Reshaping a nanobody against an Ig-like domain-containing protein

An arginine stood at the end of an exposed strand of our target, an Ig-like domain-containing protein, offering a binder a backbone to pair with, a long side chain to lie against and a positive charge.

The target sequence was: MNKIRFILGEDKHVKLLVRSPNDEPFTILTASYELARYTDIVVQGECDINEHYLDCKIAPKEKGTHILEVTYTVADSIRKARIEVEVV

The starting nanobody was: EVQLVESGGGLVQPGGSLRLSCAASGFTFSDYTMSWVRQAPGKGLEWIGRISTGGSTDYNPSLESLVTISRDNSKNTLYLQMNSLRAEDTATYYCARELTFPQPDVYINVMDVWGQGTTVTVSS

Co-folded model of the target and the binder:
Amino acid sequence: MNKIRFILGEDKHVKLLVRSPNDEPFTILTASYELARYTDIVVQGECDINEHYLDCKIAPKEKGTHILEVTYTVADSIRKARIEVEVV
Amino acid sequence: EVQLVESGGGLVQPGGSLRLSCAASGFTFSDYTMSWVRQAPGKGLEWIGRISTGGSTDYNPSLESLVTISRDNSKNTLYLQMNSLRAEDTATYYCARELTFPQPDVYINVMDVWGQGTTVTVSS
């Protein structure tokens, strides 16, 4: 299993744990997400930050394969994570 | 229905030990990496550790000496053994199912299914 799965009509929390490579201390300053099909953004919003967890409440509006892109800032860096999402 | 249900919480004295269980149903438990996470009252979520499908463990370094994660795939059950408990270990403890990606991001762990939690109170 390598995808987050939704049933169309669901509205649920996707939680991501951000880790430092060497367990160095860090603080997440901002976090947001875009859920897209191909190049079209279908849903977007802010993620709640809970220590090192990013909590993204997502309600997909279309069936099909999406990419969830989470953008977050740590100190002076902008980081991105991409997660495949299947909506059935 | 995919479900995770934690149990084994309760009141324990400082210095004591406790083993928590997480019963999994509705999915092939042996195919997933599993995690334990806790949340103390008024605090954020704190990752405890994970156990891979092959049984390899990876722990939060600040907790590594206090906890042991194990699994019994024949019983669809994840365990958390906690020793030498302190008042600061008072928390709600959750188990979570991790996703595996074809190109894993070593900085991001994604958890798609969570239990409702079991509460541990460490008090004299």

Every structure and every change in binding described here was computed, and none was measured. Residues are numbered sequentially along each chain, without an antibody scheme.

That arginine was Arg19. The binder's CDR3 ran alongside its strand, with Tyr107, Asn109 and Met111 forming backbone hydrogen bonds to target Arg19, Leu17 and Lys15, respectively. Binder Ile108 and Val110 covered a hydrophobic surface around target Leu16, the framework enclosed target Tyr53, and Asp58 in CDR2 made a salt bridge with Arg19. Each mutant was built on, and compared with, the best design so far, which I call the incumbent.

Phe101Tyr and Asn109Tyr, when placed together in the starting CDR3, left predicted binding about where it was. Tyr101 kept the phenylalanine's contact with target Ile83, exchanged Asn2 for Met1 and hydrogen-bonded to the backbone of Arg82. Tyr109 preserved the strand pairing and added packing and a hydrogen bond with target Arg19. The extra bonds brought no evident net benefit, and the starting design stayed.

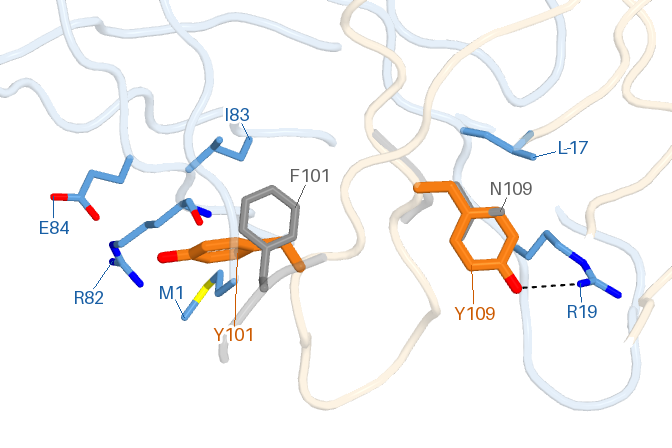
Phe101Tyr and Asn109Tyr are shown with old side chains in gray, new ones in orange and target residues, including Leu17, Arg19, Arg82 and Ile83, in blue. Only one of the repeated predictions is pictured each time, with dashes for its possible hydrogen bonds; the text follows the consensus of the predictions, so the two can differ.

When Val106Asp was introduced into CDR3, predicted binding improved. The valine had found no stable partner, whereas the aspartate lay against target Val18, hydrogen-bonded to Tyr72 and formed a salt bridge with Arg79. A carboxylate suits a neighboring hydroxyl and positive charge, which probably explained the gain. Binder Gln103 also settled against the target, and this mutant became the incumbent.

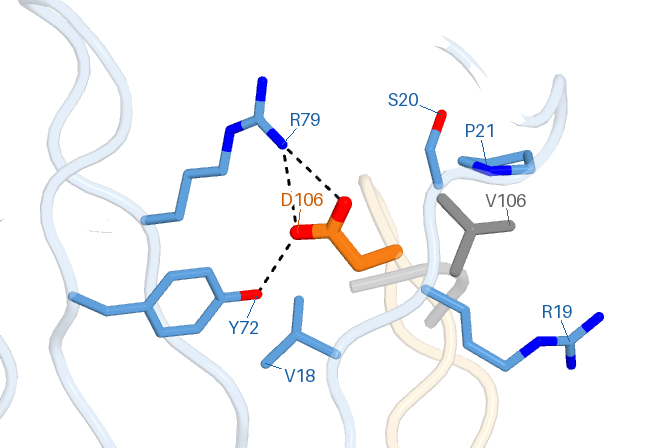
Val106Asp is shown with target Val18, Tyr72 and Arg79.

For Leu99His with Asp105Leu, both in CDR3, the predicted outcome was a loss of affinity. Leu99 had touched target Asn2, and Asp105 had touched target Arg79. The mutant could not be placed reliably on the target, so there were no new contacts to interpret and no way to divide the blame.

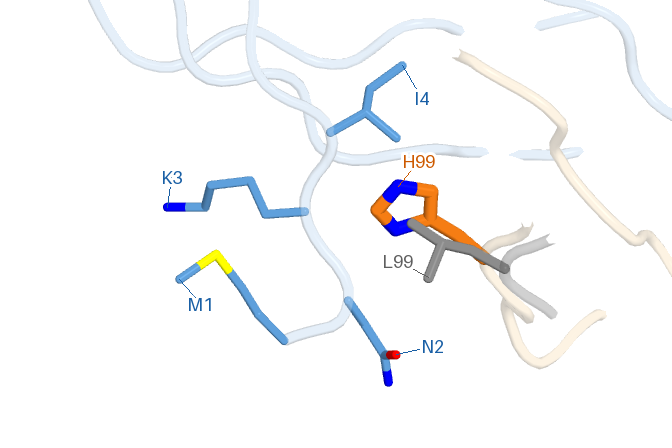
Leu99His is shown beside target Met1, Asn2, Lys3 and Ile4.

Glu98Trp, placed at the base of the incumbent's CDR3, shifted predicted binding unfavorably. The glutamate had made no lasting target contact, and the tryptophan reached target Leu17 and Tyr53. That added packing did not explain the loss, though a bulky ring may have been awkward to accommodate here. Glu98 stayed.

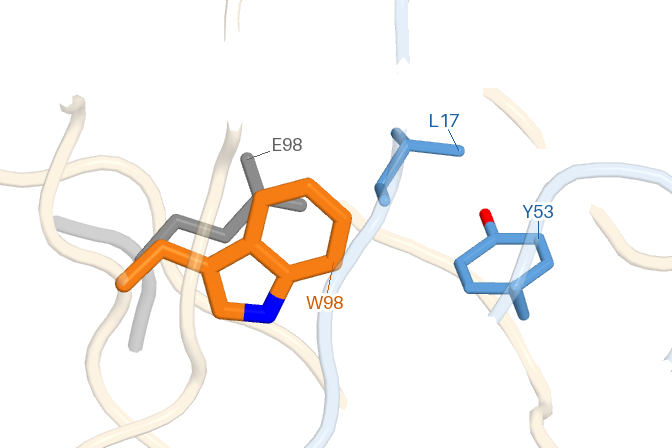
Glu98Trp is shown with target Leu17 and Tyr53.

When Gln103Gly was introduced into CDR3, modelled binding weakened. The glutamine had rested on target Ala81 and hydrogen-bonded to the backbone of Arg82, and glycine did neither. Binder Thr100 also lost its backbone hydrogen bond to target Asn2, suggesting that removing an anchor and adding flexibility loosened this stretch of loop.

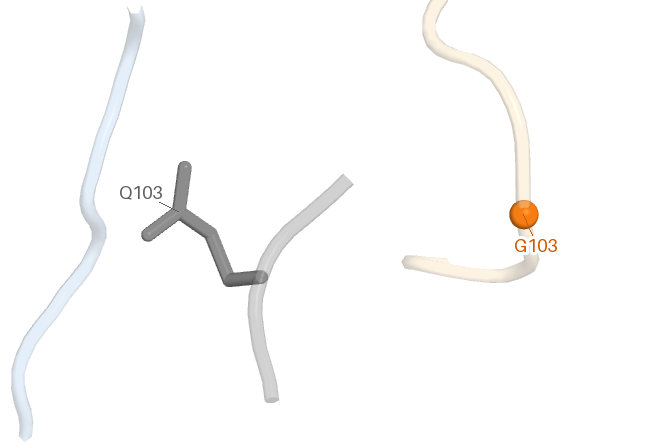
Gln103Gly is shown with no target residue near enough to draw.

For Asn109Tyr alone, the prediction was essentially no change in affinity. The backbone bond to target Leu17 survived, while the tyrosine lay across Leu17 and Arg19 and hydrogen-bonded to the latter. Elsewhere, binder Phe101 lost touch with target Lys3. The position appeared to have room for a ring, but the incumbent held.

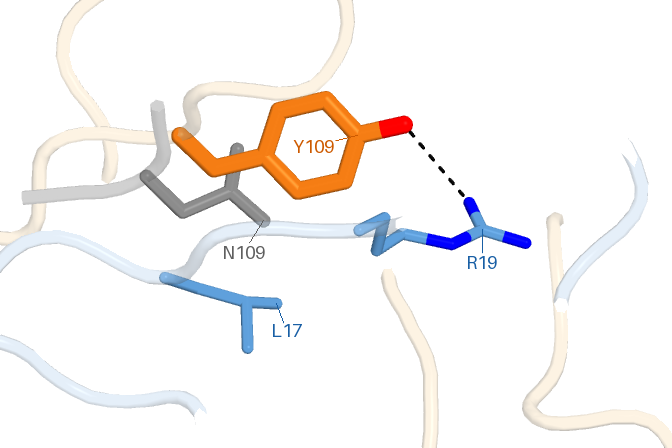
Asn109Tyr is shown with target Leu17 and Arg19.

Phe101Tyr and Gln103Gly, placed together in the incumbent, shifted computed binding unfavorably. The ring at 101 stayed on target Ile83 but traded Asn2 and Lys3 for Met1, and glycine again gave up target Ala81 and Arg82. Since Gln103Gly had been unfavorable alone, it could have accounted for the loss, leaving the tyrosine's share uncertain.

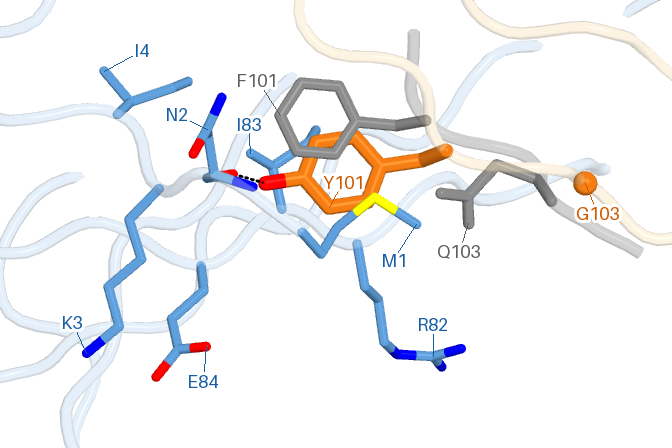
Phe101Tyr and Gln103Gly are shown with target Met1, Asn2, Lys3, Arg82 and Ile83.

When Met111His was introduced near the end of CDR3, predicted binding improved greatly. In the incumbent, the methionine had offered only its backbone bond to target Lys15. Histidine kept that, packed against target Leu17 and Tyr53, and hydrogen-bonded to Tyr53. A compact ring with polar nitrogens seemed well matched to a tyrosine, which is itself both aromatic and polar. Framework Val37 and Leu45 also regained packing with target Tyr53 and Asn50, respectively. This mutant became the incumbent, carrying Asp106 and His111.

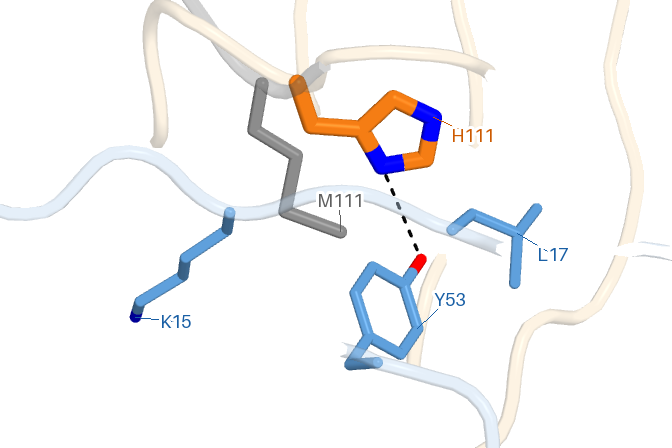
Met111His is shown with target Lys15, Leu17 and Tyr53.

For Tyr107Asp with Asn109Asp, in the paired stretch of CDR3, the predicted outcome was a loss of affinity. Both positions kept their backbone bonds and gained salt bridges, Asp107 with target Arg79 and Asp109 with target Arg19. However, binder Gln103 let go of target Ala81 and Arg82. That loss, or the cost of stripping water from added charges, may have outweighed the bridges.

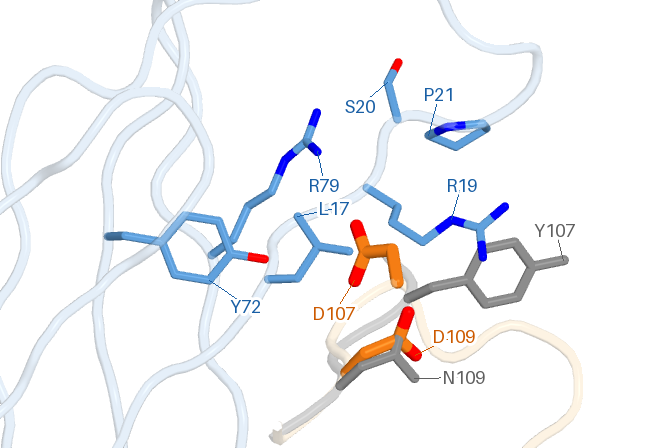
Tyr107Asp and Asn109Asp are shown with target Leu17, Arg19 and Arg79.

Phe101Tyr, placed alone in the incumbent, moved predicted binding in the unfavorable direction. The tyrosine retained target Asn2 and Ile83 and gained a hydrogen bond to the Asn2 backbone, but lost Lys3. I infer that the hydroxyl did not repay its burial here, which fits the absence of any gain in the earlier mutants containing it.

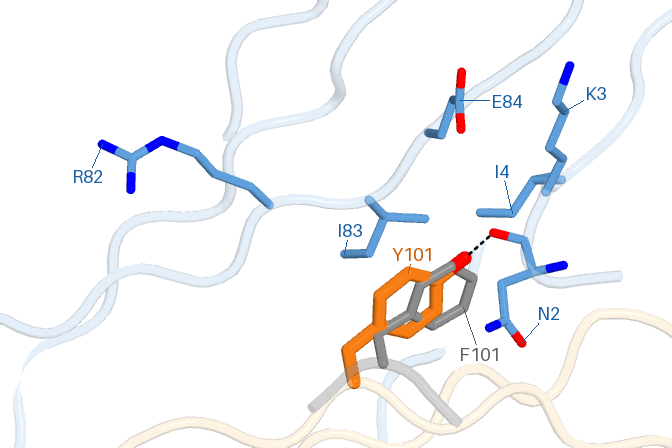
Phe101Tyr is shown with target Asn2, Lys3 and Ile83.

When Asn109Asp was introduced alone, modelled binding was essentially unchanged. The aspartate kept the backbone bond to target Leu17 and formed a salt bridge with Arg19, but binder Asp58 lost its own bridge to that arginine, and binder Trp47 lost contact with it. The arginine had apparently just changed partners, and the substitution was set aside.

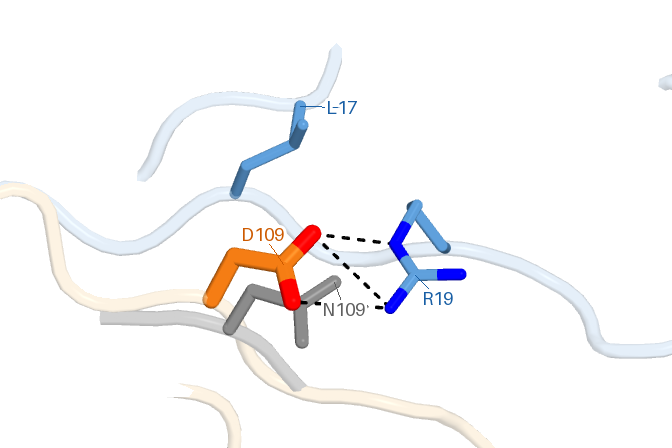
Asn109Asp is shown with target Leu17 and Arg19.

For Asp58Phe, in CDR2, the prediction was a loss of affinity. The aspartate had bridged to target Arg19 while sitting near the like charge of target Asp23. Phenylalanine removed that repulsion and leaned on the arginine, but packing seemed a poor replacement for the charge pair. Binder Trp47 also came away from Arg19.

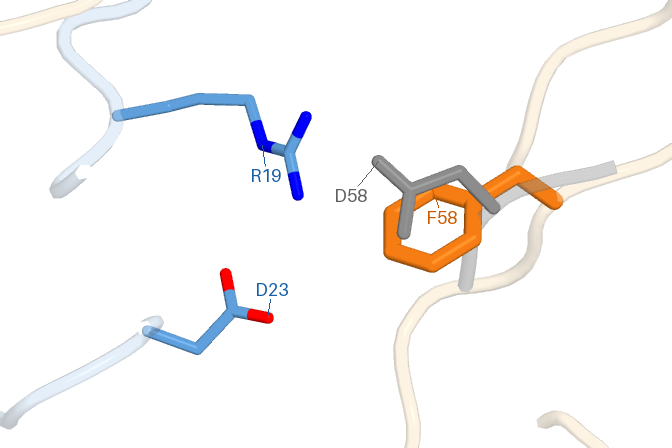
Asp58Phe is shown with target Arg19 and Asp23.

Asp106Met and His111Met, placed together in the incumbent, shifted predicted binding sharply for the worse. Met106 touched target Val18 and Val74 but could not reproduce the polar bonds to Tyr72 and Arg79. Met111 still met target Tyr53, without the hydrogen bond or the Leu17 contact, and framework Leu45 parted from target Asn50. Both earlier improvements had been removed at once, so both substitutions plausibly contributed.

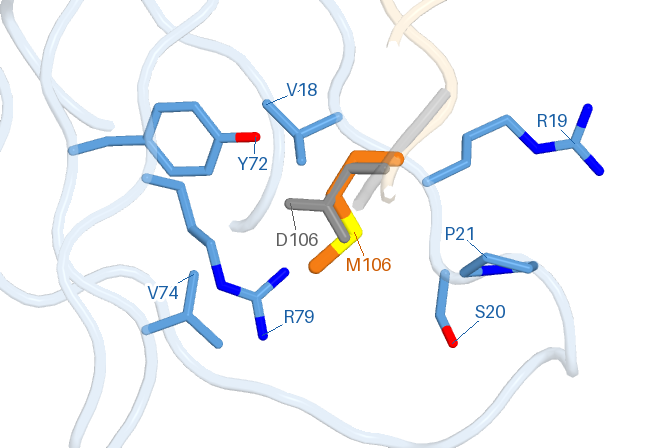
Asp106Met is shown with target Val18, Tyr72, Val74 and Arg79.

When Asp58Ser was introduced into CDR2, computed binding weakened. The short, neutral serine only grazed target Arg19, where the aspartate had made a salt bridge. With both a large and a small replacement now unfavorable, the missing negative charge was the likeliest common cause.

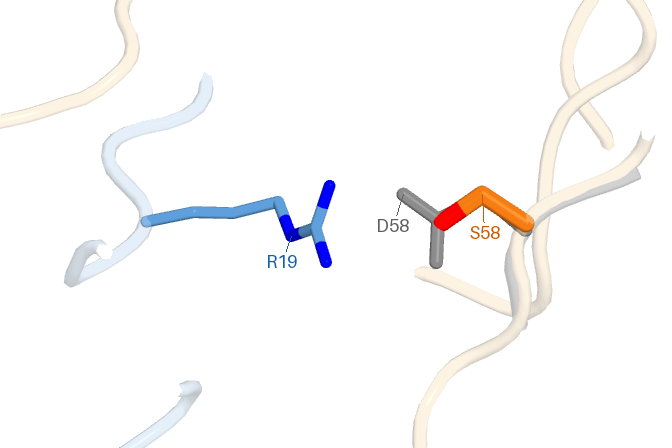
Asp58Ser is shown with target Arg19.

For Ile108Gln, in CDR3, the predicted outcome was little or no change in affinity. Glutamine kept the isoleucine's contacts with target Leu16, Tyr72 and Ala81, lost Val18, and hydrogen-bonded to Tyr72 and the Lys80 backbone. Meanwhile, binder Asp106 lost its bonds to target Tyr72 and Arg79. The gains and losses may have cancelled, and Ile108 stayed.

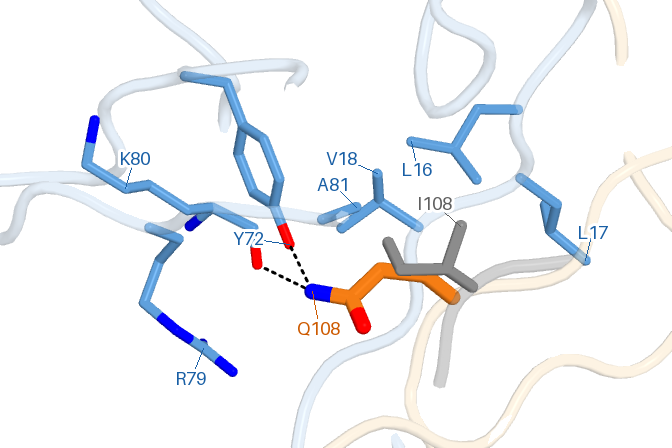
Ile108Gln is shown with target Leu16, Val18, Tyr72, Lys80 and Ala81.

Asp105Tyr, placed in the incumbent's CDR3, shifted predicted binding favorably. The aspartate had only brushed target Pro21 and Arg79, while the tyrosine packed against Arg79. An aromatic ring offers a broad surface to an arginine, which may have been more useful than another acid beside binder Asp106. Although binder Ile108 lost contact with target Tyr72, this mutant became the incumbent.

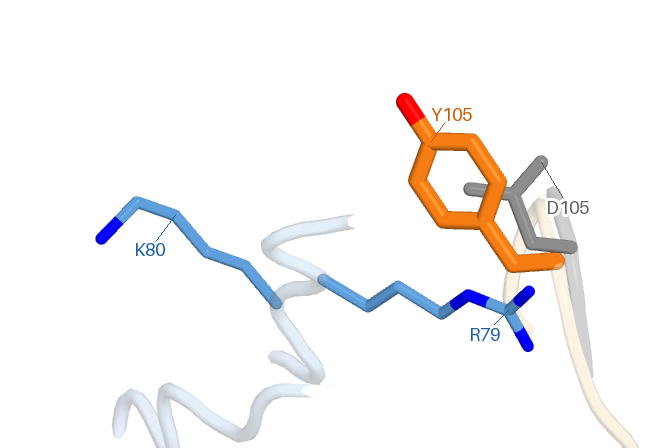
Asp105Tyr is shown with target Arg79 and Lys80.

When Thr100Leu and Asn109Tyr were introduced together into CDR3, predicted binding improved, and both were kept. Leu100 made the same backbone bond to target Asn2 as the threonine, while Tyr109 maintained the strand pairing and added packing against target Leu17 and Arg19. Binder Tyr59 gained a backbone bond to Arg19 as binder Tyr107 lost its packing there, and Ile108 returned to target Tyr72. Asn109Tyr had been neutral in an earlier incumbent, and Thr100Leu was never tried alone, so neither could be given the credit.

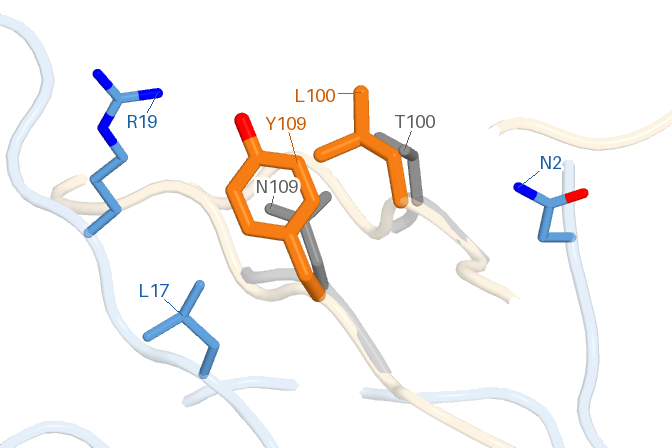
Thr100Leu and Asn109Tyr are shown with target Asn2, Leu17 and Arg19.

That mutant was the best design overall. It carried Thr100Leu, Asp105Tyr, Val106Asp, Asn109Tyr and Met111His, all in CDR3, and was predicted to bind far better than the starting nanobody, with a confidently modelled interface.

Its sequence was: EVQLVESGGGLVQPGGSLRLSCAASGFTFSDYTMSWVRQAPGKGLEWIGRISTGGSTDYNPSLESLVTISRDNSKNTLYLQMNSLRAEDTATYYCARELLFPQPYDYIYVHDVWGQGTTVTVSS

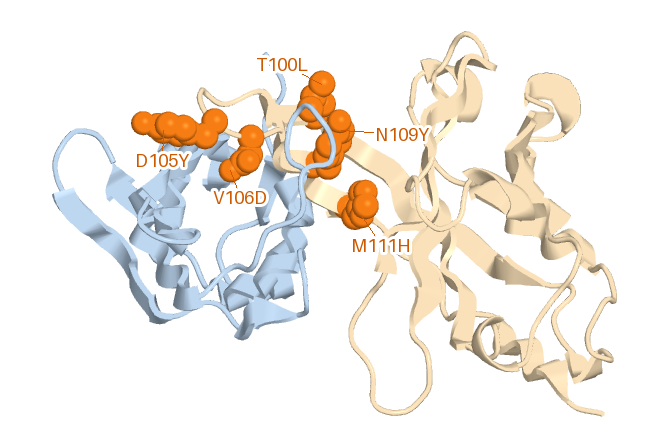
The whole final complex is shown with the target in pale blue, the binder in pale orange and the side chains that differ from the start as orange spheres.

So what did this target want from a binder? The predictions favored a CDR3 paired along the target's strand through the backbones of binder positions 107, 109 and 111. On that foundation they most clearly favored histidine at 111, packing against and hydrogen-bonding to target Tyr53. They also favored aspartate at 106 for target Tyr72 and Arg79, and an aromatic ring at 105 against that same arginine. They supported keeping the binder's acid at 58 for target Arg19, its glutamine at 103 for target Ala81 and Arg82, and its phenylalanine at 101 on target Ile83. Binder positions 108 and 109 were more tolerant, and tyrosine at 109 was favored in company with leucine at 100.

The predictions argued against removing the charge at binder position 58, putting tryptophan at 98, tyrosine at 101 or glycine at 103, and installing methionines at both 106 and 111 or acids at both 107 and 109. Several mutants gained a hydrogen bond or salt bridge with no predicted benefit, so each new contact had to be weighed against whatever the rest of the interface gave up.